# Mutations in a minibinder against the UPF0125 protein ERCIPSTX3056_568

Target, from Enterobacterales: MSNILVDVVYALPNKQYLYRVELMPDSSVEEAITASGILDLRPDINLQKNKVGIFNQLVNLNDRLHDGDRVEIYRPITARKKSSLNIPK

Starting binder, 83 residues: MKEKIKEEFIKGKVPKDYISQVFRLTAGEYILTFTLIMDYNEKKGDYDLFVHALNEGKKEISDDDFFDFYSAFMDFNGFDEVN

The predicted pose of the binder on its target:
């Protein structure tokens, strides 16, 4: 079994962080994030608060990776529902 | 990888899991992917919200254009982001 290549991405409004990491087969999502170095560069990322996903779908930190996966670190937001814009049925 | 997500538009809800709403804009030189994750939090009785807004194209987008597209995406999903 050969090593896998995985992208790790974190997108802010004015900056995108994209790292490519080489990992052993069966490496986890968390291992990819740690190996990328992004946690040291961006202390605002907290894996207890930020959700992570692969191609726009949530995954667990312990999920296994495949070659070519893109791990995405999602930004938490606060938002208000817009009841006044919805047409009542 | 990137082409796999450009035409996925997931709407509606699944029981007690999460909702992922994806919008991909491929117009001119822009390739933007907006993702809204709505993860139900039973303790709050409401969703925790997460976003991912990725410019996958080579053209940099102005802050004004980005906010216009982002705001339209959030409006489509029925939300206003607050500070």

The site centred on a target strand and the loop following it. Binder Leu49 and Val51, in strand 4, paired backbone to backbone with target Ile77 and Arg75. Binder strands 2 and 3 covered target Asn56, Leu58 and Tyr74, the helix met target Pro13, and the acidic tail ran beside target Arg80 and Lys82.

None of these binders was made or assayed; all structures and binding effects are predictions. Residues below belong to the binder unless assigned to the target.

## Tyr18→Trp + Phe79→Leu + Asp80→Glu

These mutations left predicted binding about the same, so the starting design remained the baseline. In strand 2, Trp18 lay against target Gln57 and Leu58 but lacked tyrosine's hydrogen bond to the latter's backbone. In the tail, Leu79 preserved its predecessor's packing, while Glu80 kept a salt bridge to target Arg80 and lost the one to target Lys82.

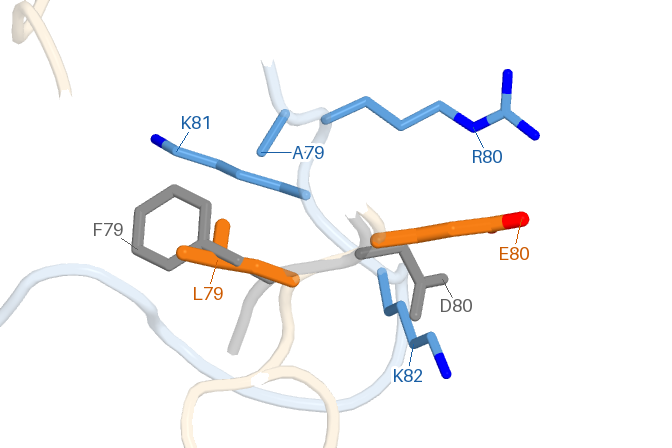
Asp80→Glu and Phe79→Leu beside target Ala79 to Lys82, with old side chains gray, new ones orange and target residues blue. In every panel, a dashed line is a polar contact in that particular model; the text goes by what most predictions agree on, which may be fewer bonds.

## His52→Thr

This strand 4 mutation made no appreciable predicted difference and was set aside. Histidine had touched target Glu72 and Tyr74. The smaller threonine reached only the tyrosine, suggesting that the glutamate contact was dispensable.

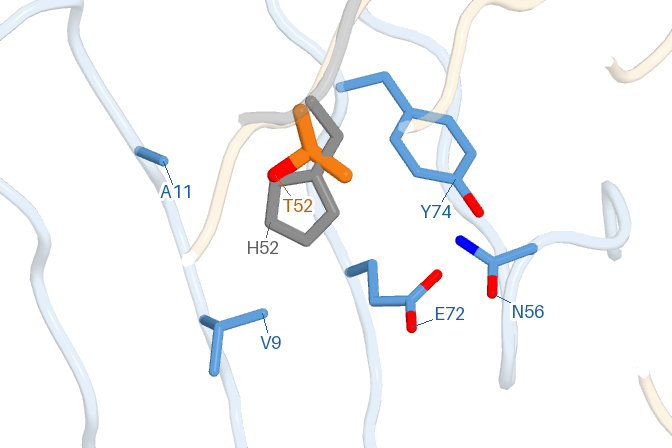
His52→Thr near target Asn56, Glu72 and Tyr74.

## Lys13→Ile + His52→Thr + Phe79→Leu

A large predicted gain made this design the baseline. In strand 1, Ile13 packed against target Gln57, where lysine had found no steady partner. Thr52 now hydrogen-bonded to the backbone of target Ile73, and Leu79 kept target Ala79 but released target Lys81. Thr35 and Phe50 also closed around target Tyr74. Only Ile13 was previously untried, but it may have depended on its companions.

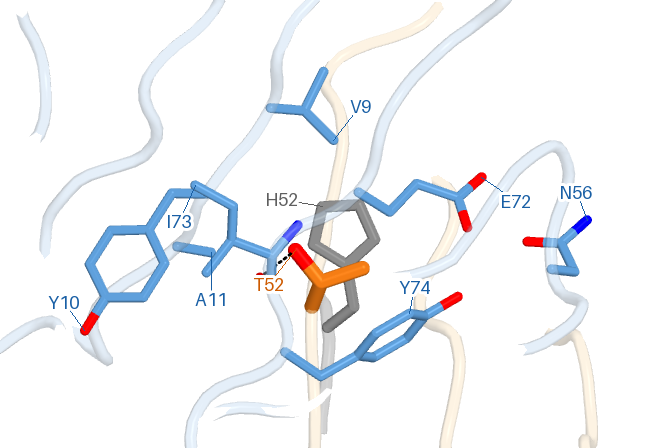
His52→Thr beside target Glu72, Ile73 and Tyr74.

## Ile19→Val + Val22→Glu + Asp80→Tyr

The prediction was essentially unchanged, and the baseline stood. In strand 2, residue 19 moved from target Ile87 to target Pro88, and Glu22 replaced packing against target Asn56 with a hydrogen bond. Tyr80 spread along the target loop, shifting its backbone bond from target Arg80 to target Thr78.

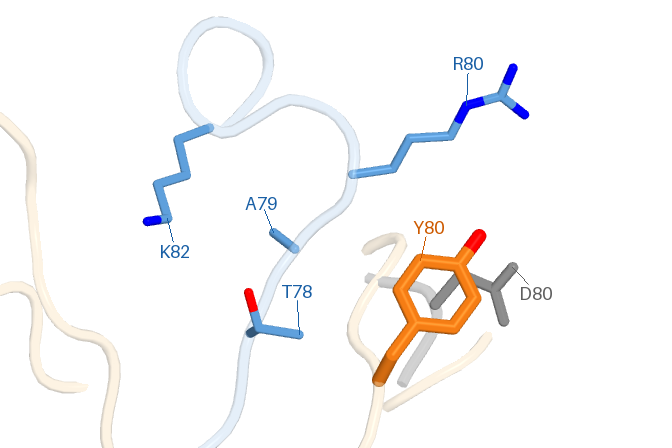
Asp80→Tyr with target Thr78, Ala79, Arg80 and Lys82.

## Val22→Thr + Asp63→Leu + Tyr70→Trp

This combination was rejected with a large predicted loss. Thr22 only grazed target Asn56. On the helix, uncharged Leu63 could not keep the salt bridge to target Lys15, while bulky Trp70 lost both the packing against target Pro13 and the hydrogen bond to target Arg75. Any of these could have contributed.

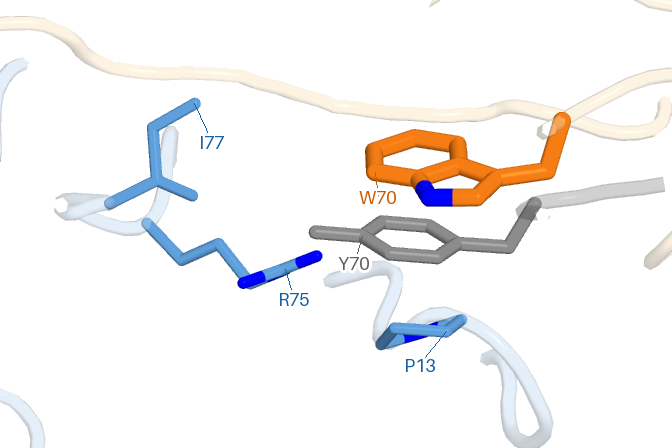
Tyr70→Trp near target Pro13, Arg75 and Ile77.

## Met38→His

Histidine at this strand 3 position was predicted to be neutral and was not retained. Methionine had rested on target Leu85, whereas histidine made no lasting contact, so that hydrophobic contact apparently mattered little.

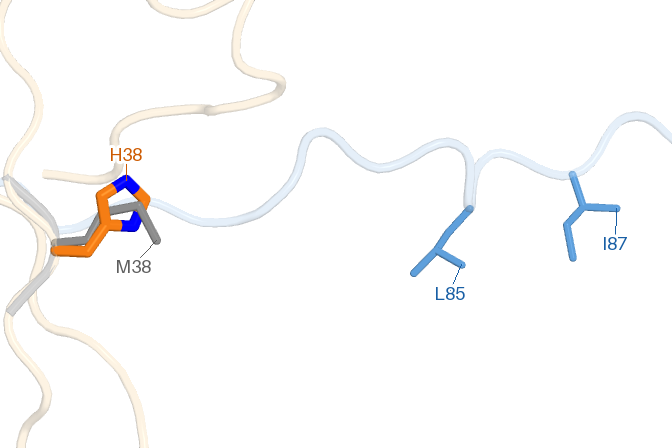
Met38→His with target Leu85 and Ile87.

## Leu54→Ile

Exchanging these isomers in strand 4 brought neither a predicted gain nor a loss, and leucine stayed. Isoleucine remained against target Arg70 and traded target Leu18 for target Val9, plausibly an even exchange of aliphatic surface.

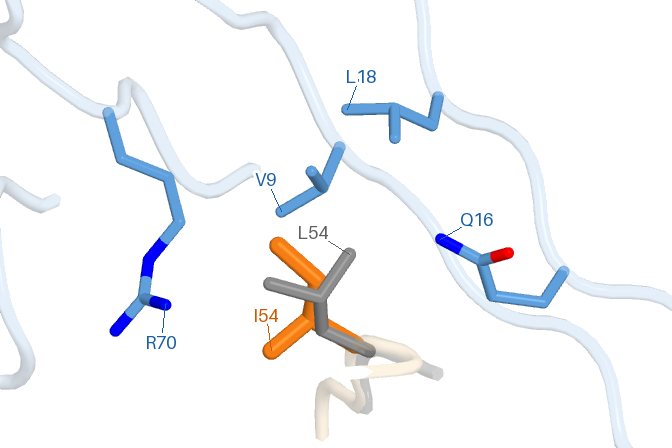
Leu54→Ile among target Val9, Gln16, Leu18 and Arg70.

## Phe67→Trp

Enlarging this helix residue had little predicted effect, leaving the baseline in place. Both rings lay against target Pro13 and Asn14, so the larger one reached no new partner.

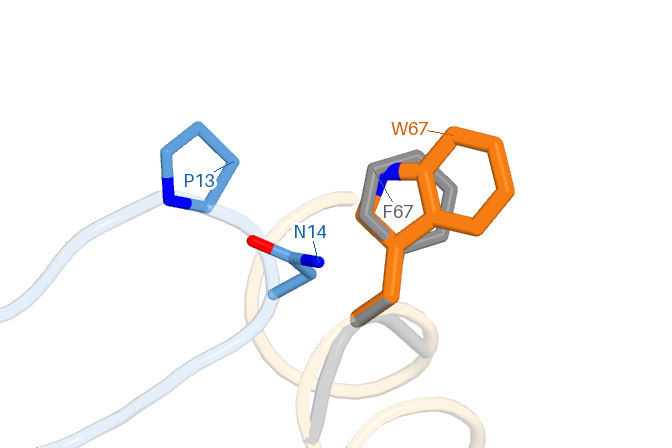
Phe67→Trp beside target Pro13 and Asn14.

## Phe66→His + Glu81→Val + Val82→Asp

Together these gave a predicted loss and were dropped. On the helix, Phe66 had covered target Pro13 through Gln16, a stretch that the smaller, more polar histidine merely brushed. In the tail, Val81 lost the salt bridge to target Arg75, and Asp82 lost the backbone bond to target Thr78. Their separate costs were unresolved.

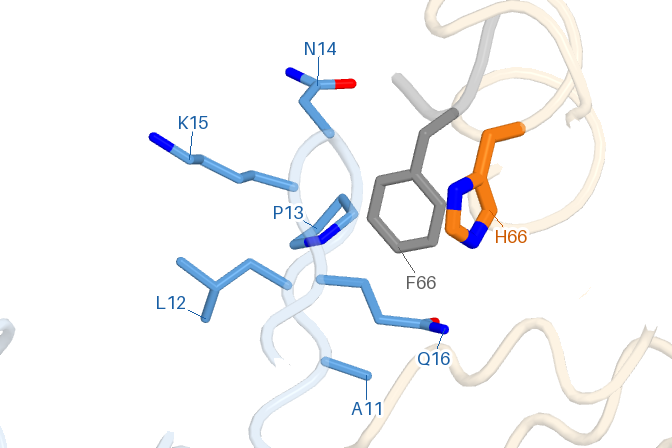
Phe66→His alongside target Ala11 to Gln16.

## Met38→Pro

Proline caused a predicted loss, so methionine remained. Contact moved from target Leu85 to target Ile87, but histidine had given up the former without penalty. More probably proline, which lacks an amide hydrogen, distorted strand 3. Consistent with a wider disturbance, Thr52 lost its bond to target Ile73 and Asp63 its salt bridge to target Lys15.

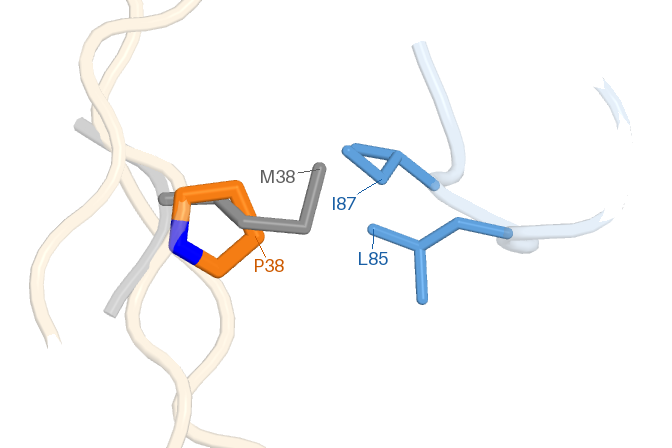
Met38→Pro with target Leu85 and Ile87.

## Tyr70→Phe

Removing the hydroxyl left predicted binding level, and tyrosine was kept. Phenylalanine still met target Pro13 but could not hydrogen-bond to target Arg75, suggesting that the ring mattered more than the bond.

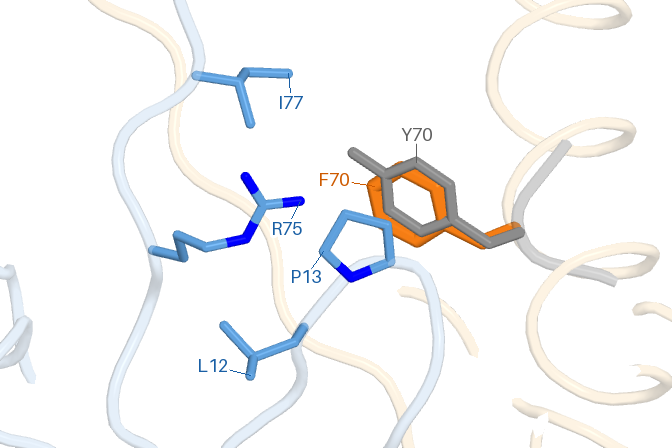
Tyr70→Phe near target Leu12, Pro13, Arg75 and Ile77.

## Tyr18→Arg + Leu49→Phe + Ile61→Phe

This design was predicted to match the baseline and did not replace it. Arg18 lost the hydrogen bond to target Leu58, and Phe61, in a loop, had no steady contact. Phe49 kept its backbone pairing and extended to target Ala79 and Lys81. Salt bridges to target Lys15, Arg70 and Arg75 disappeared, so opposing effects may have cancelled.

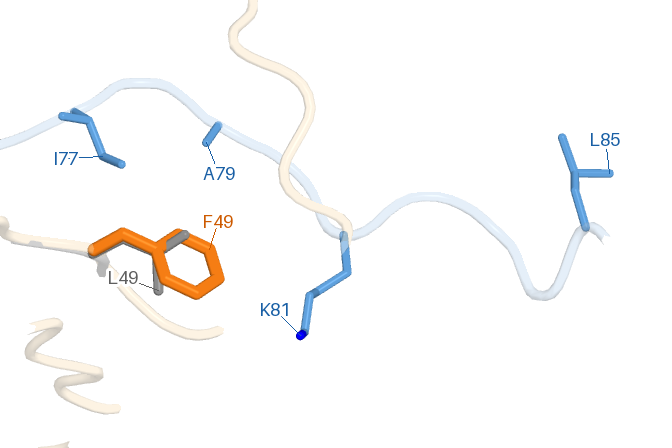
Leu49→Phe among target Ile77, Ala79, Lys81 and Leu85.

## Ile61→Val

Trimming this loop residue produced a predicted gain, and Val61 entered the baseline. Isoleucine had only skimmed target Gln16, and valine made no steady target contact. The contacts did not explain the improvement.

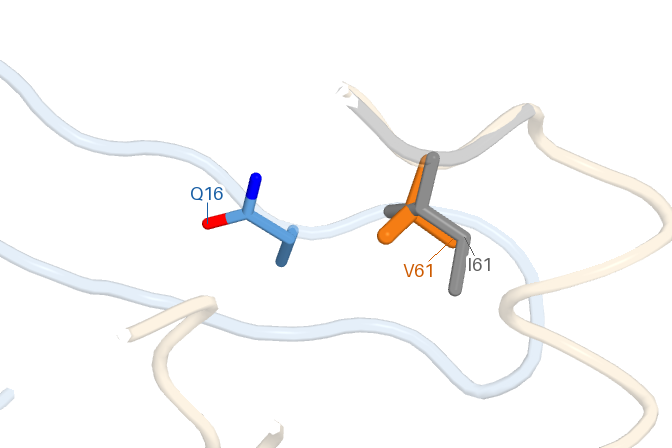
Ile61→Val near target Gln16.

## Met38→Val + Asn55→Tyr + Tyr70→Leu

A large predicted loss ruled out this set. Val38 shifted from target Leu85 to target Ile87, and Tyr55 in strand 4, like asparagine, hardly reached target Gln16. Leu70 still touched target Pro13 without bonding to target Arg75, while nearby Phe66 lost target Pro13 and Asn14. Removing the ring at 70 may have unsettled the helix face, though that mutation was not isolated.

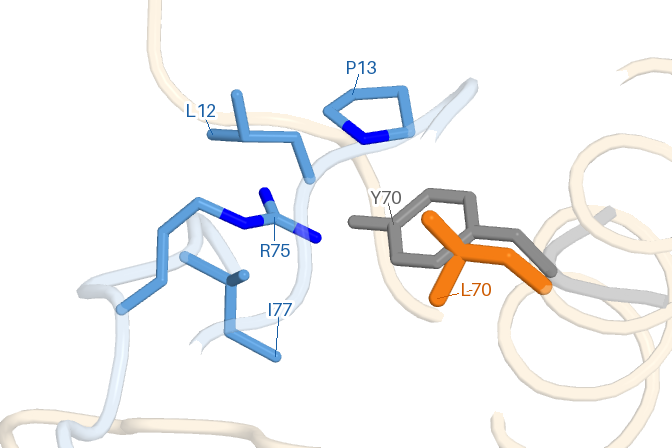
Tyr70→Leu with target Leu12, Pro13, Arg75 and Ile77.

## Gly12→Glu + Val61→Ile + Phe67→Glu

No clear predicted change followed, and the baseline held. Neither residue 12, in strand 1, nor residue 61 contacted the target steadily before or after. Glu67 kept target Asn14 but left target Pro13. Because Ile61 reversed an earlier gain, the glutamates may have offset its cost.

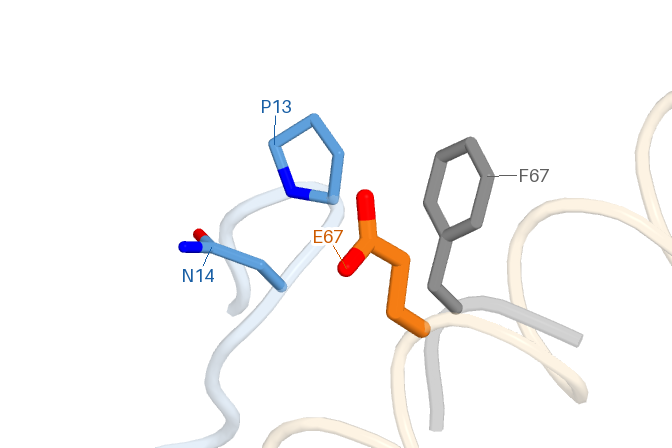
Phe67→Glu beside target Pro13 and Asn14.

## Tyr18→Arg

On its own, this mutation gave a large predicted loss and was discarded. Tyrosine had packed against target Gln57 and Leu58 and hydrogen-bonded to the latter's backbone; flexible arginine kept only the leucine packing. Yet Arg18 had lacked that bond in the neutral design containing Phe49 and Phe61, so its cost apparently depended on the surrounding sequence.

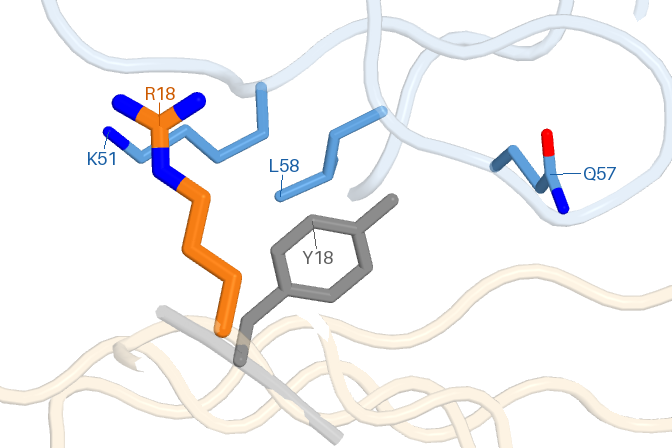
Tyr18→Arg near target Lys51, Gln57 and Leu58.

## Ile37→Val + Met74→Asn + Glu81→Leu

The result was a predicted loss, and none of these was kept. Val37 in strand 3 preserved contact with target Leu58 and Tyr74. On the helix, short, polar Asn74 lost methionine's packing against target Ile77, while Leu81 gave up both that residue and the salt bridge to target Arg75. Lost hydrophobic cover and lost charge pairing were both plausible causes.

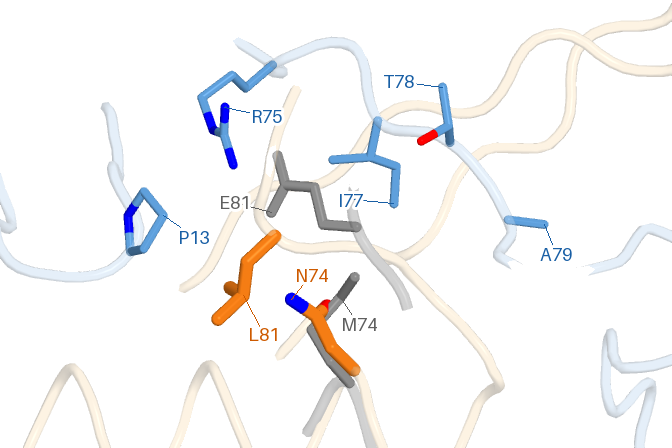
Glu81→Leu and Met74→Asn around target Pro13, Arg75 and Ile77.

## Leu54→Trp + Tyr70→Val + Glu81→Ser

This design suffered a large predicted loss, leaving the baseline intact. Bulky Trp54 left target Leu18 and Arg70 for target Val9, Ala11 and Gln16. Val70 exchanged target Pro13 and Arg75 for target Ile77, and Ser81 lost the salt bridge to target Arg75. The whole binder shifted on the target, making individual effects hard to separate.

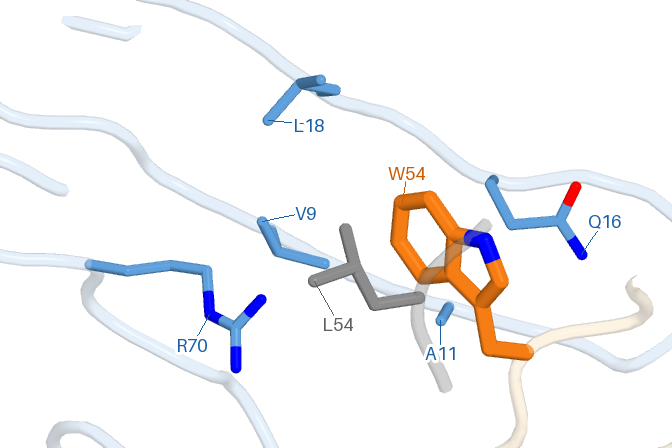
Leu54→Trp among target Val9, Ala11, Gln16, Leu18 and Arg70.

## Gly12→Glu + Pro15→Lys + Phe67→Glu

These mutations yielded a predicted gain and were carried forward. Glu12 met target Pro88, and Lys15, in a loop, hydrogen-bonded to target Gln57; neither position had a steady contact in the baseline. Glu67 again touched only target Asn14. The earlier neutral design with both glutamates differed at positions 15 and 61, so lysine alone could not be credited.

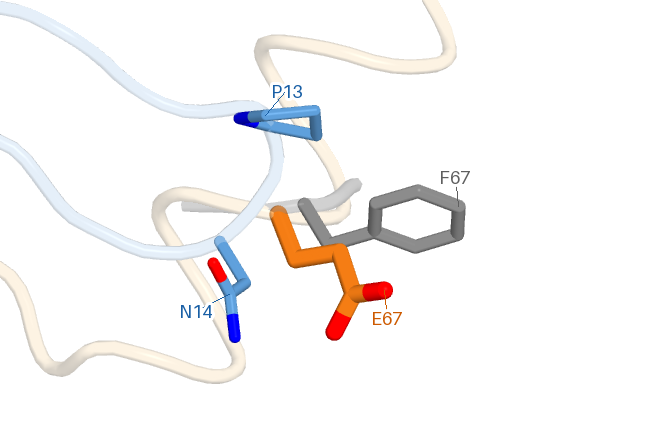
Phe67→Glu with target Pro13 and Asn14.

## What the predictions favor

The best design combined Gly12→Glu + Lys13→Ile + Pro15→Lys + His52→Thr + Ile61→Val + Phe67→Glu + Phe79→Leu. It showed a large predicted gain over the start and a confidently modelled interface.

Final sequence: MKEKIKEEFIKEIVKKDYISQVFRLTAGEYILTFTLIMDYNEKKGDYDLFVTALNEGKKEVSDDDFEDFYSAFMDFNGLDEVN

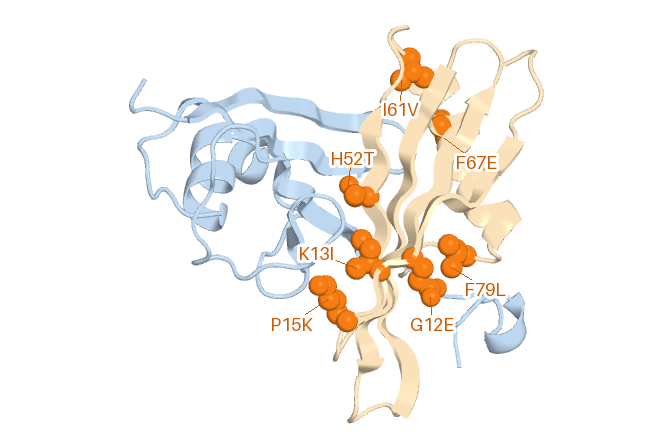
The final complex, with the target pale blue, the binder pale orange and the mutated side chains as orange spheres.

The predictions favor a binder whose residues 49 and 51 pair with the backbone of target Ile77 and Arg75, while Thr35, Ile37, Phe50 and Thr52 surround target Tyr74. Around target Gln57 and Leu58, they favor Tyr18, accompanied by hydrophobic Ile13 and the hydrogen-bond donor Lys15, both of which arrived in combinations. Leucine or isoleucine suits position 54, and valine is preferred at 61.

Combined mutations also point to aromatic Phe66 and tyrosine or phenylalanine at 70 against target Pro13, hydrophobic Met74 against target Ile77, and acids at 63 and 81 facing target Lys15 and Arg75. Position 67 accepts either a ring or an acid.

The predictions argue most directly against proline at 38 and an unaccompanied arginine at 18. Tryptophan or aliphatic residues at 70, tryptophan at 54 and uncharged residues at 81 also warrant caution, since they appeared only in combinations with predicted losses.